Sequence changes in an antibody Fv modelled against KhpA

The binder, an antibody Fv, covered a face of the RNA-binding protein KhpA where a helix runs through a short loop into a strand. Arginines and lysines lined this surface, and a neighboring loop added acidic residues and a methionine at its edge.

Target sequence: MAEHKDKEFVETIVQAIVSHPEDVKVERTVDEMGVLLTLHINQADMGYVIGRQGQTARSIRTLLKIVGAKNNARVNLKIYEPEGSMRPPRREDRREDTDTSVVDDLKI

Starting design: VH: QVQLVQSGAEVKKPGASVKVSCKASGYTFTEYEMHWVRQAPGQGLEWMGYIDPEDGEAKYNEKFRGKATMTSDTSASTAYMELSSLRSDDTAVYYCARGYYQDYILFYWGQGTTVTVSS VL: DIVMTQSPSTLSASVGDRVTITCKASQDILIDLAWYQQKPGKAPKLLISDGKFLASGVPSRFSGSGSGTEFTLTISSLQPDDFATYFCQQYLSLPPTFGQGTKLEIK

Modelled complex:
């Protein structure tokens, strides 16, 4: 619905920066912390949305909070991660190969 | 309902270490980071860092790097913070607090654990 | 680190009074400011997030305003339950930092 400017904003921004915009889905719910937008994206795009050291996700969240405040709503963003996967515990490992792998931080 | 229950008060000598626990209930433990906050007697609040239970990674306030070690046990829904090489100025109340999706607002707090370091 | 400075450090007031507590940030924190209430021997309790939004269960006599570098917490009509210490906290950047606190005392 056009009346959910916060959801529309996230959809627009995320669709513009990912390789699979057709897979972008945003669920809008309300909890004790306000409006929660749950973002579903193609797994291959996780790195674009999160960015190096989470910079991109943090920037999207900052803009989203301003959009929410303008519409008198506290808006939060959750980036959905597939459940049930177990990954090796991270040790003192740095980036391994390519820097599109910020997604590695989303595993177990 | 969300609850964070911390281990009991500790009295330690300088040079010892202490491990404080924070048992969580009422939510999916791996969904949120667990933060630790310190409050020295009569003082304000200092953020110490957090542990992400999903991947076991911790992020520290640089002031406490090397002093504090944050871990978690997902099977027990419990976060831990260990303080090493205790000094008298480590005497404080230590709180765990639950964050919210990469947001450093602390919505739910444990009751606090008093750590007293004296000879 | 972003320094948060509260004023006043101590405030004496009577039941029914309107009080205002100010929090200043050493740099622009947009709207990323929370207010907490802490009573002696208790954990802090979140009152306000994003500068103005009341947390669940917080009475409507509490309100927050501000953006950028200056924020205020207002209690429109003090109740006995409101005598406590209040902290602001910025969460725009790591490490999140707290103001030094404002102790609200009964006059």
């Amino acid at each position: 619905m056009a009346e959910h400017k916060d959801k529309e904003f996230v959809e627009t921004i995320v669709q513009a920066i990912v390789s699979h915009p057709e897979d972008v889905k945003v669920e809008r719910t309300v909890d004790e912390m306000g409006v929660l937008l749950t973002l579903h994206i193609n797994q291959a795009d996780m790195g674009y949305v999160i960015g190096r050291q989470g910079q991109t996700a943090r920037s999207i969240r900052t803009l989203l909070k301003i959009v929410g405040a303008k519409n008198n709503a506290r808006v939060n963003l959750k980036i959905y991660e597939p459940e049930g996967s177990m990954r090796p515990p991270r040790r003192e490992d740095r980036r391994e190969d390519t820097d599109t792998s910020v997604v590695d931080d989303l595993k177990i | 309902q969300v609850q964070l229950v911390q281990s009991g008060a500790e009295v330690k000598k300088p040079g010892a270490s202490v491990k404080v626990s924070c048992k969580a209930s009422g939510y999916t433990f791996t969904e949120y980071e667990m933060h630790w906050v310190r409050q020295a007697p009569g003082q304000g609040l200092e953020w110490m860092g957090y542990i992400d239970p999903e991947d076991g990674e911790a992020k520290y306030n640089e002031k406490f790097r090397g002093k504090a070690t944050m871990t978690s046990d997902t099977s027990a829904s419990t976060a831990y913070m260990e303080l090493s090489s205790l000094r008298s100025d480590d005497t404080a109340v230590y709180y765990c607090a639950r964050g919210y999706y990469q947001d450093y607002i602390l919505f739910y707090w444990g009751q606090g654990t008093t750590v007293t370091v004296s000879s | 680190d972003i320094v948060m400075t509260q004023s006043p450090s101590t405030l004496s007031a009577s039941v029914g009074d309107r009080v205002t507590i100010t929090c200043k940030a050493s740099q622009d924190i947009l709207i990323d400011l929370a207010w907490y209430q802490q009573k002696p021997g208790k954990a802090p309790k979140l009152l306000i997030s994003d500068g103005k939004f009341l947390a669940s269960g917080v009475p409507s006599r509490f309100s927050g305003s501000g953006s950028g570098t200056e924020f205020t917490l207002t209690i429109s009509s003090l109740q006995p339950d409101d005598f406590a210490t209040y902290f602001c906290q910025q969460y725009l950047s790591l490490p999140p930092t707290f103001g030094q606190g404002t102790k609200l005392e009964i006059k």

Nothing here was measured: the structures were computed, and each change was judged by how it affected the predicted interface. Residues are numbered sequentially along each chain, with binder residues marked VH or VL.

The first variant changed VH glutamine 102 to glutamate and VL glycine 51 to serine. Neither original residue had a consistent contact with the target. The pair was predicted to be tolerated, without a gain, and was not kept. VH Glu102 formed a salt bridge with target Arg61, VH Asp103 gained one with target Lys65, and VL Ser51 found no partner. The contacts did not explain why these extra charge pairs brought no benefit.

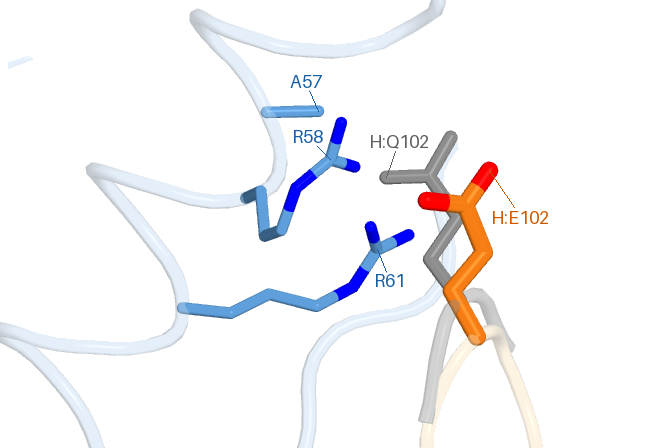
VH glutamine 102 to glutamate, with the old side chain in gray, the new one in orange and target Ala57, Arg58 and Arg61 in blue. Each close-up shows one of several predicted models, with close polar atoms joined by dashes; only those that persist from model to model count as bonds in the text.

Next, VH glutamate 54 to tyrosine was combined with VH tyrosine 101 to methionine. The glutamate had no regular partner, while the tyrosine lay against target Leu36 and Lys78. The result was computed to be strongly unfavorable, and the binder could no longer be placed reliably. A flexible methionine may have been a poor substitute for the flat ring, although the two changes were not separated.

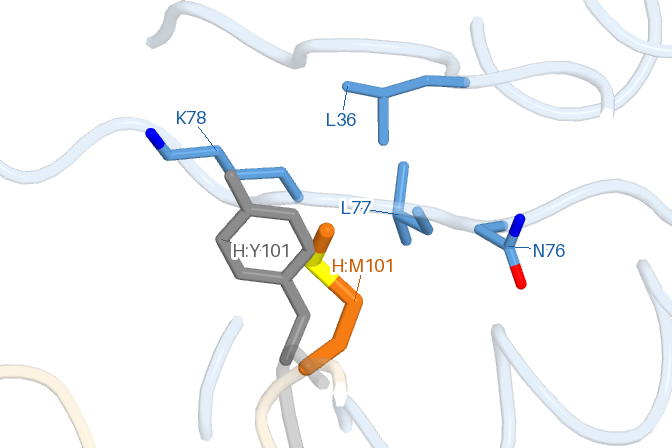
VH tyrosine 101 to methionine, with target Leu36, Asn76, Leu77 and Lys78.

VH glutamate 54 to methionine altered the same unengaged CDR-H2 position on its own. It was predicted to be neutral and was dropped. The binder shifted, the methionine grazed target Arg87, and VH Asp103 paired with target Lys65. The glutamate appeared dispensable in this design.

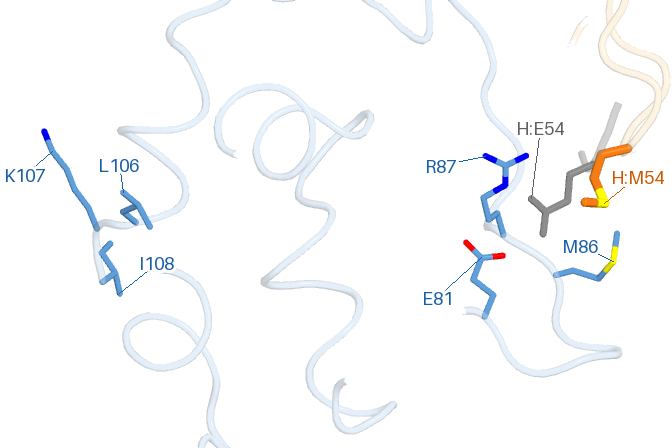
VH glutamate 54 to methionine, with target residues including Glu81, Met86 and Arg87.

In CDR-L2, VL phenylalanine 53 to glutamine replaced a ring that rested on target Asn72, Ala73 and Arg74. This was predicted to be highly damaging. No dependable binding arrangement emerged, suggesting that the broad aromatic face helped seat the binder on this loop in a way that a flexible, polar side chain could not.

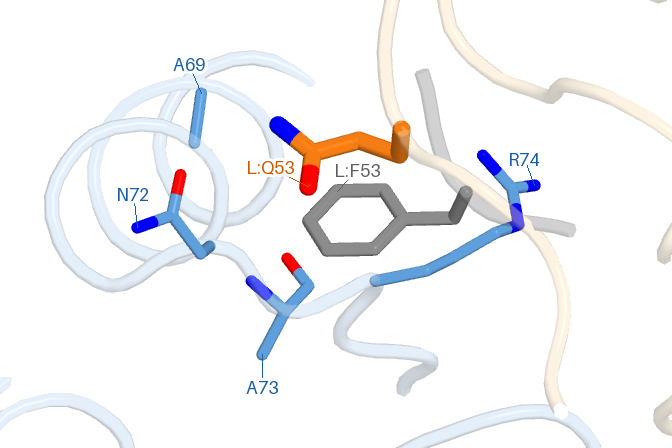
VL phenylalanine 53 to glutamine, beside target Ala69, Asn72, Ala73 and Arg74.

Another variant joined VH tyrosine 100 to asparagine with VL isoleucine 31 to aspartate. The tyrosine hydrogen-bonded to target Asp31 and touched target Met33 and Asn76, and the isoleucine leaned on target Lys65. Together the changes were computed to be very unfavorable. The binder's position was too uncertain for contacts to be read. Losing nonpolar contact with the lysine's carbon chain may have contributed, but either change could have been responsible.

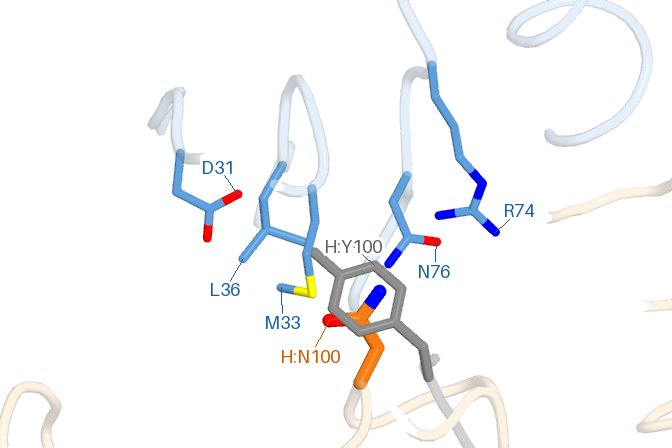
VH tyrosine 100 to asparagine, among target Asp31, Met33, Leu36, Arg74 and Asn76.

VH glutamate 57 to glutamine removed a charge from a residue with no lasting target contact. Predicted to be tolerated but no better, it was set aside. The glutamine was equally unengaged, which probably explained the indifference.

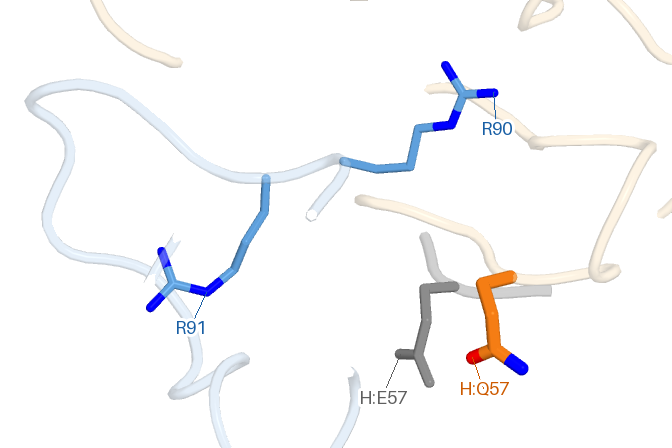
VH glutamate 57 to glutamine, with target Arg90 and Arg91.

VL leucine 30 to threonine shortened a side chain that only brushed target Thr62. The computed effect was neutral, so the starting sequence remained the best design so far. Threonine made no consistent contact, implying that the leucine's light touch had contributed little.

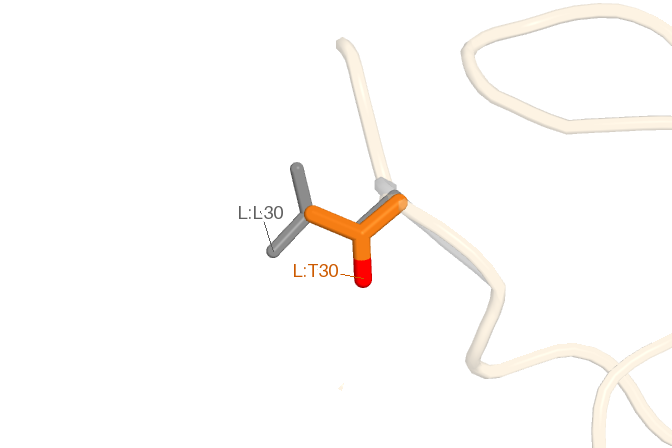
VL leucine 30 to threonine, with the old binder overlaid on the new pose and no target residue near enough to draw.

VH tyrosine 100 to aspartate replaced the ring that met target Asp31, Met33 and Asn76. This change was predicted to be advantageous, and the variant became the best design so far. In a shifted pose, the aspartate lost contact with target Asp31, stayed against Met33, hydrogen-bonded to Asn76 and formed a salt bridge with Arg74. VH Phe107 also settled against that arginine. A short carboxylate probably suited the site because it could serve the arginine and asparagine at once.

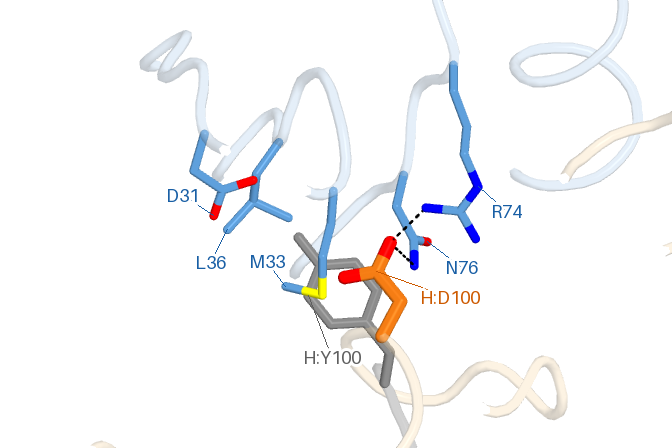
VH tyrosine 100 to aspartate, among target Asp31, Met33, Leu36, Arg74 and Asn76.

On that background came VH glutamate 33 to tryptophan and VH glutamine 102 to lysine. The glutamate had no stable partner, while the glutamine now hydrogen-bonded to target Arg61. The combination was computed to be favorable, and both changes were carried forward. The tryptophan made no consistent contact and the lysine only skimmed target Arg61. As the binder moved, VL Asp32 and VL Asp50 closed against target Lys65, and VL Asp50 eased away from target Arg74. The benefit may have come from this reseating, and could not be assigned to either change.

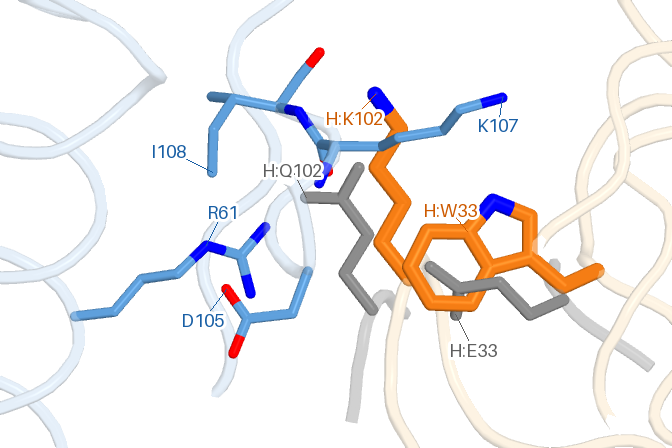
VH glutamine 102 to lysine and VH glutamate 33 to tryptophan, with target Arg61, Asp105, Lys107 and Ile108.

VH tyrosine 32 to phenylalanine took the hydroxyl off a ring in marginal contact with target Met33. The change was predicted to make little difference and was not retained. Phenylalanine kept the same faint contact, so the hydroxyl seemed unimportant. A new salt bridge between VH Asp55 and target Arg87 brought no evident gain.

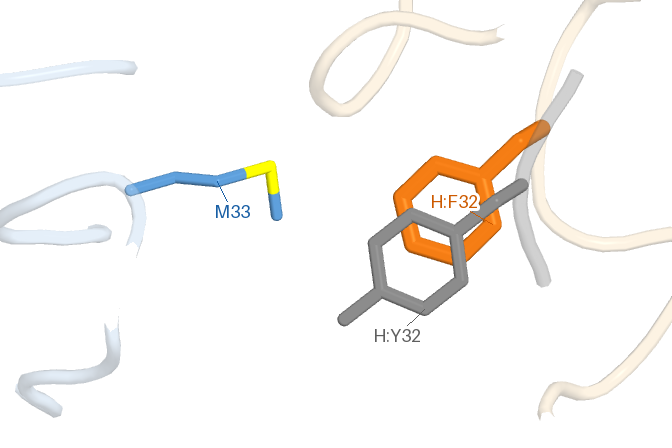
VH tyrosine 32 to phenylalanine, near target Met33.

VH isoleucine 105 to methionine put a longer, unbranched chain where the isoleucine just reached target Arg74. It was predicted to be tolerated, leaving the best design so far unchanged. Methionine touched the arginine just as lightly. In a shifted pose, polar contacts formed with target Arg61, Lys65 and Arg87, while VH Phe107 lost its packing against target Arg74, and VL Asp32 and VL Asp50 lost theirs against target Lys65. Gains and losses may have cancelled.

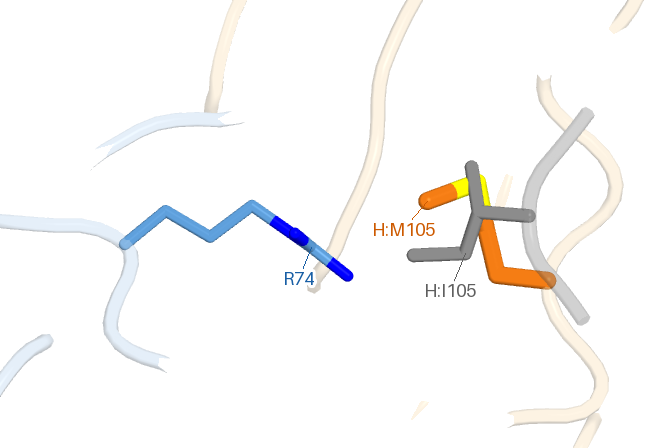
VH isoleucine 105 to methionine, near target Arg74.

VH tryptophan 33 to proline was then paired with VH lysine 102 to glutamine. The tryptophan had no regular contact, and the lysine grazed target Arg61. This variant was computed to be strongly unfavorable. Proline met target Arg90 and glutamine regained its hydrogen bond to target Arg61, but the binder moved. VH Tyr101 lost a backbone hydrogen bond to target Asn76, and VL Ile31 and VL Asp32 no longer pressed against target Lys65. Since glutamine had been workable earlier, proline's constraint on the backbone was the likelier cause, though it was not tested alone.

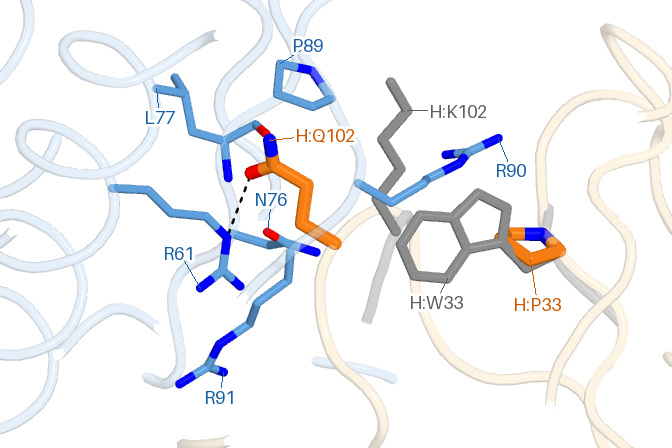
VH lysine 102 to glutamine and VH tryptophan 33 to proline, with the old binder overlaid on the new pose and target residues including Arg61, Asn76 and Arg90.

VH aspartate 100 to glutamate added one methylene to the acid that engaged target Met33, Arg74 and Asn76. The extension was predicted to be severely damaging. Glutamate kept all those partners, but the pose changed, costing the VH Tyr101 backbone bond to target Asn76 and the close fit of VH Phe107 with target Arg74 and of VL Asp32 with target Lys65. VH Glu54 also approached the like-charged target Glu81. The longer acid apparently preserved its own contacts by displacing the rest of the binder.

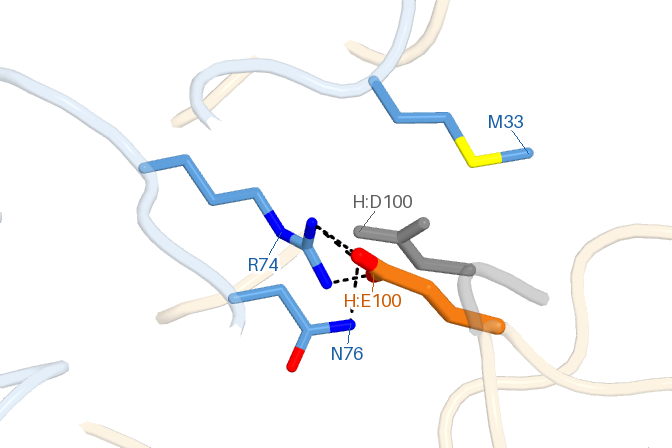
VH aspartate 100 to glutamate, with target Met33, Arg74 and Asn76.

The following variant combined VH aspartate 100 to glutamate with VH isoleucine 105 to valine. The aspartate bridged target Arg74 and Asn76 beside Met33, and the isoleucine lightly touched the same arginine. The pair was computed to be highly unfavorable. Valine kept that light touch, but in the shifted complex the glutamate lacked the salt bridge and hydrogen bond and sat near the negative charge of target Asp31. Given its effect alone, glutamate was the probable cause.

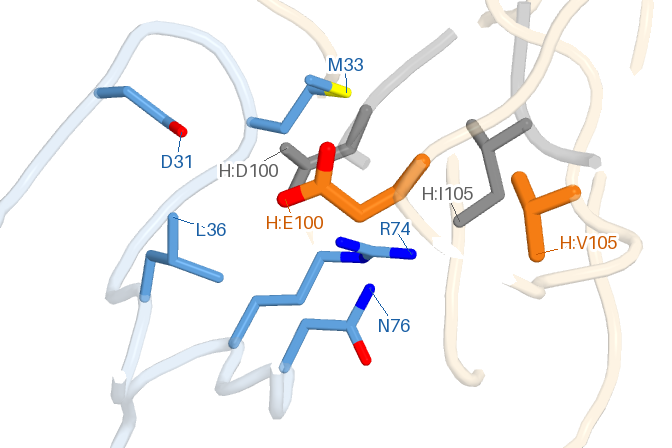
VH aspartate 100 to glutamate and VH isoleucine 105 to valine, with target Asp31, Met33, Leu36, Arg74 and Asn76.

VL phenylalanine 53 to tryptophan enlarged the ring that by now covered target Ala69 as well as Asn72, Ala73 and Arg74. The predicted effect was very damaging. Tryptophan held the loop contacts but lost target Ala69, as did the hydrogen bond from VL Lys52 to that residue's backbone. VL Asp32 also loosened from target Lys65. Taken with the glutamine variant, this suggested that the site required phenylalanine's size and shape as well as a nonpolar face.

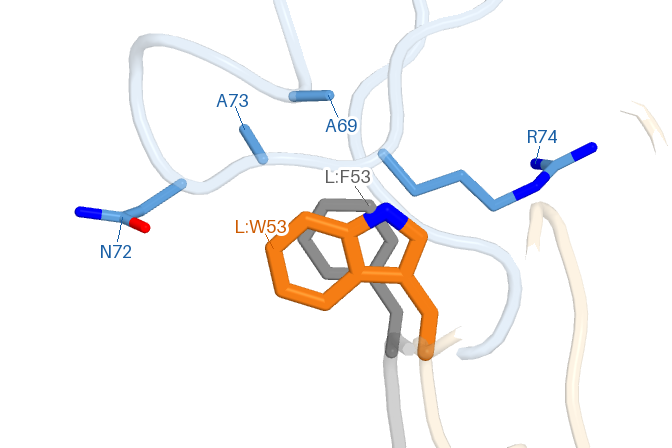
VL phenylalanine 53 to tryptophan, beside target Ala69, Asn72, Ala73 and Arg74.

VH isoleucine 105 to valine, made alone, trimmed one carbon from the residue at the fringe of target Arg74. It was computed to be favorable and joined the best design so far. The valine's own contact remained slight, but the binder resettled so that VL Ser49 hydrogen-bonded to the arginine and VL Asp50 lay against it. The smaller side chain may have left room for VL to close in. This also supported glutamate as the source of harm in the earlier pairing.

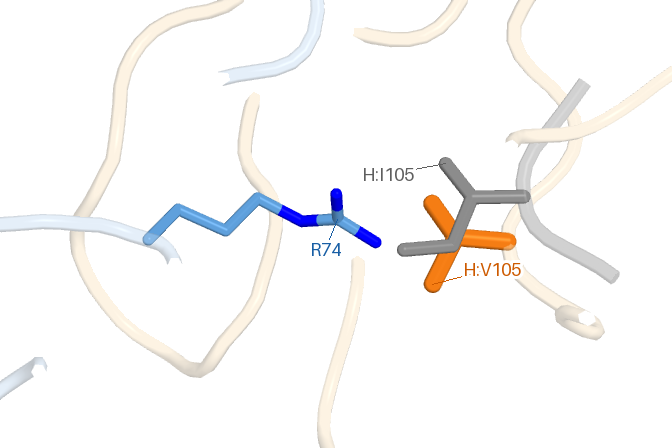
VH isoleucine 105 to valine, near target Arg74.

VH tyrosine 50 to aspartate was tried with VH tyrosine 101 to tryptophan. The former tyrosine rested on target Lys107, while the latter lay along target Lys78 and made a backbone hydrogen bond to target Asn76. The variant was predicted to be damaging and was not kept. Aspartate found no partner. Tryptophan kept both interactions and, in a shifted pose, also reached target Leu77 and Ile108. The lost contact with target Lys107 or the bulkier ring could have outweighed those additions.

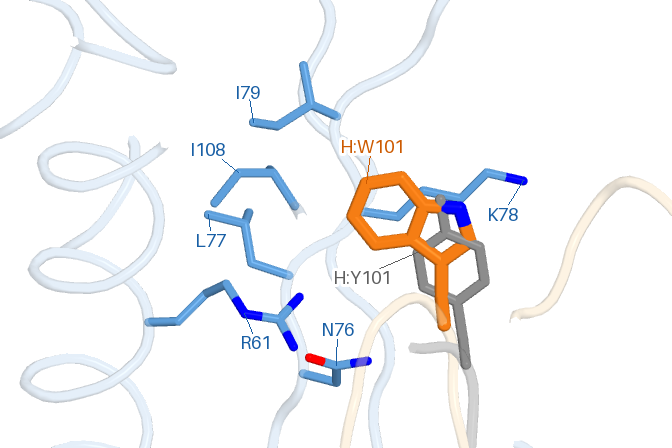
VH tyrosine 101 to tryptophan, with target residues including Asn76, Leu77, Lys78 and Ile108.

The best design overall carried four changes, all in VH: glutamate 33 to tryptophan, tyrosine 100 to aspartate, glutamine 102 to lysine and isoleucine 105 to valine. Together they were predicted to be strongly advantageous over the start, although the modelled interface was only moderately confident.

Final design: VH: QVQLVQSGAEVKKPGASVKVSCKASGYTFTEYWMHWVRQAPGQGLEWMGYIDPEDGEAKYNEKFRGKATMTSDTSASTAYMELSSLRSDDTAVYYCARGDYKDYVLFYWGQGTTVTVSS VL: DIVMTQSPSTLSASVGDRVTITCKASQDILIDLAWYQQKPGKAPKLLISDGKFLASGVPSRFSGSGSGTEFTLTISSLQPDDFATYFCQQYLSLPPTFGQGTKLEIK

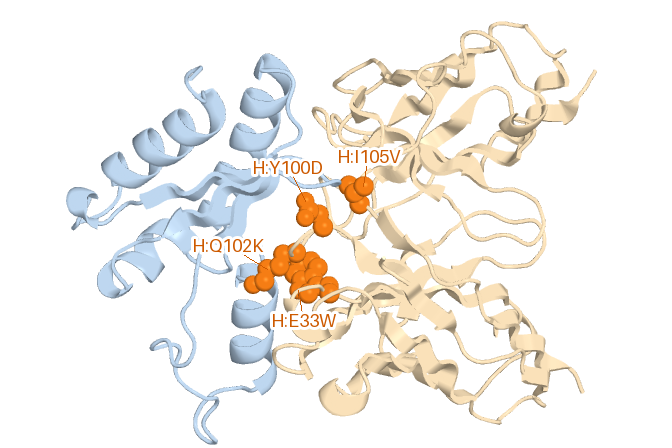
The final complex, with the target in pale blue, the binder in pale orange and side chains that differ from the start as orange spheres.

The predictions favored a binder organized around target Arg74, with VH Asp100, VH Asp103 and VL Asp50 supplying opposite charge, VL Ser49 a hydrogen bond and VH Phe107 a nonpolar face. Size mattered alongside chemistry: the preferred residues were the shorter acid at VH 100, a small branched valine at VH 105, and phenylalanine at VL 53 against target Ala69 and the adjoining loop.

Around that center, the favored design kept VH Tyr101 along the target strand at Asn76 and Lys78, and met target Lys65 with both a nonpolar side chain, VL Ile31, and an acid, VL Asp32. VH Trp33 and VH Lys102 were supported only as a pair. In the final model, the tryptophan joined VH Tyr50 against target Lys107, while the lysine touched target Ile108 and made a backbone hydrogen bond to target Arg61.

The predictions argued against glutamate at VH 100 and against glutamine or tryptophan at VL 53. With less certainty, because the changes came in pairs, they also disfavored proline at VH 33, asparagine at VH 100 and replacement of VH Tyr50, VH Tyr101 or VL Ile31. Extra salt bridges away from target Arg74 did not by themselves improve predicted binding, and new contacts were a poor trade when the binder lost its seating on target Lys65 and Asn76.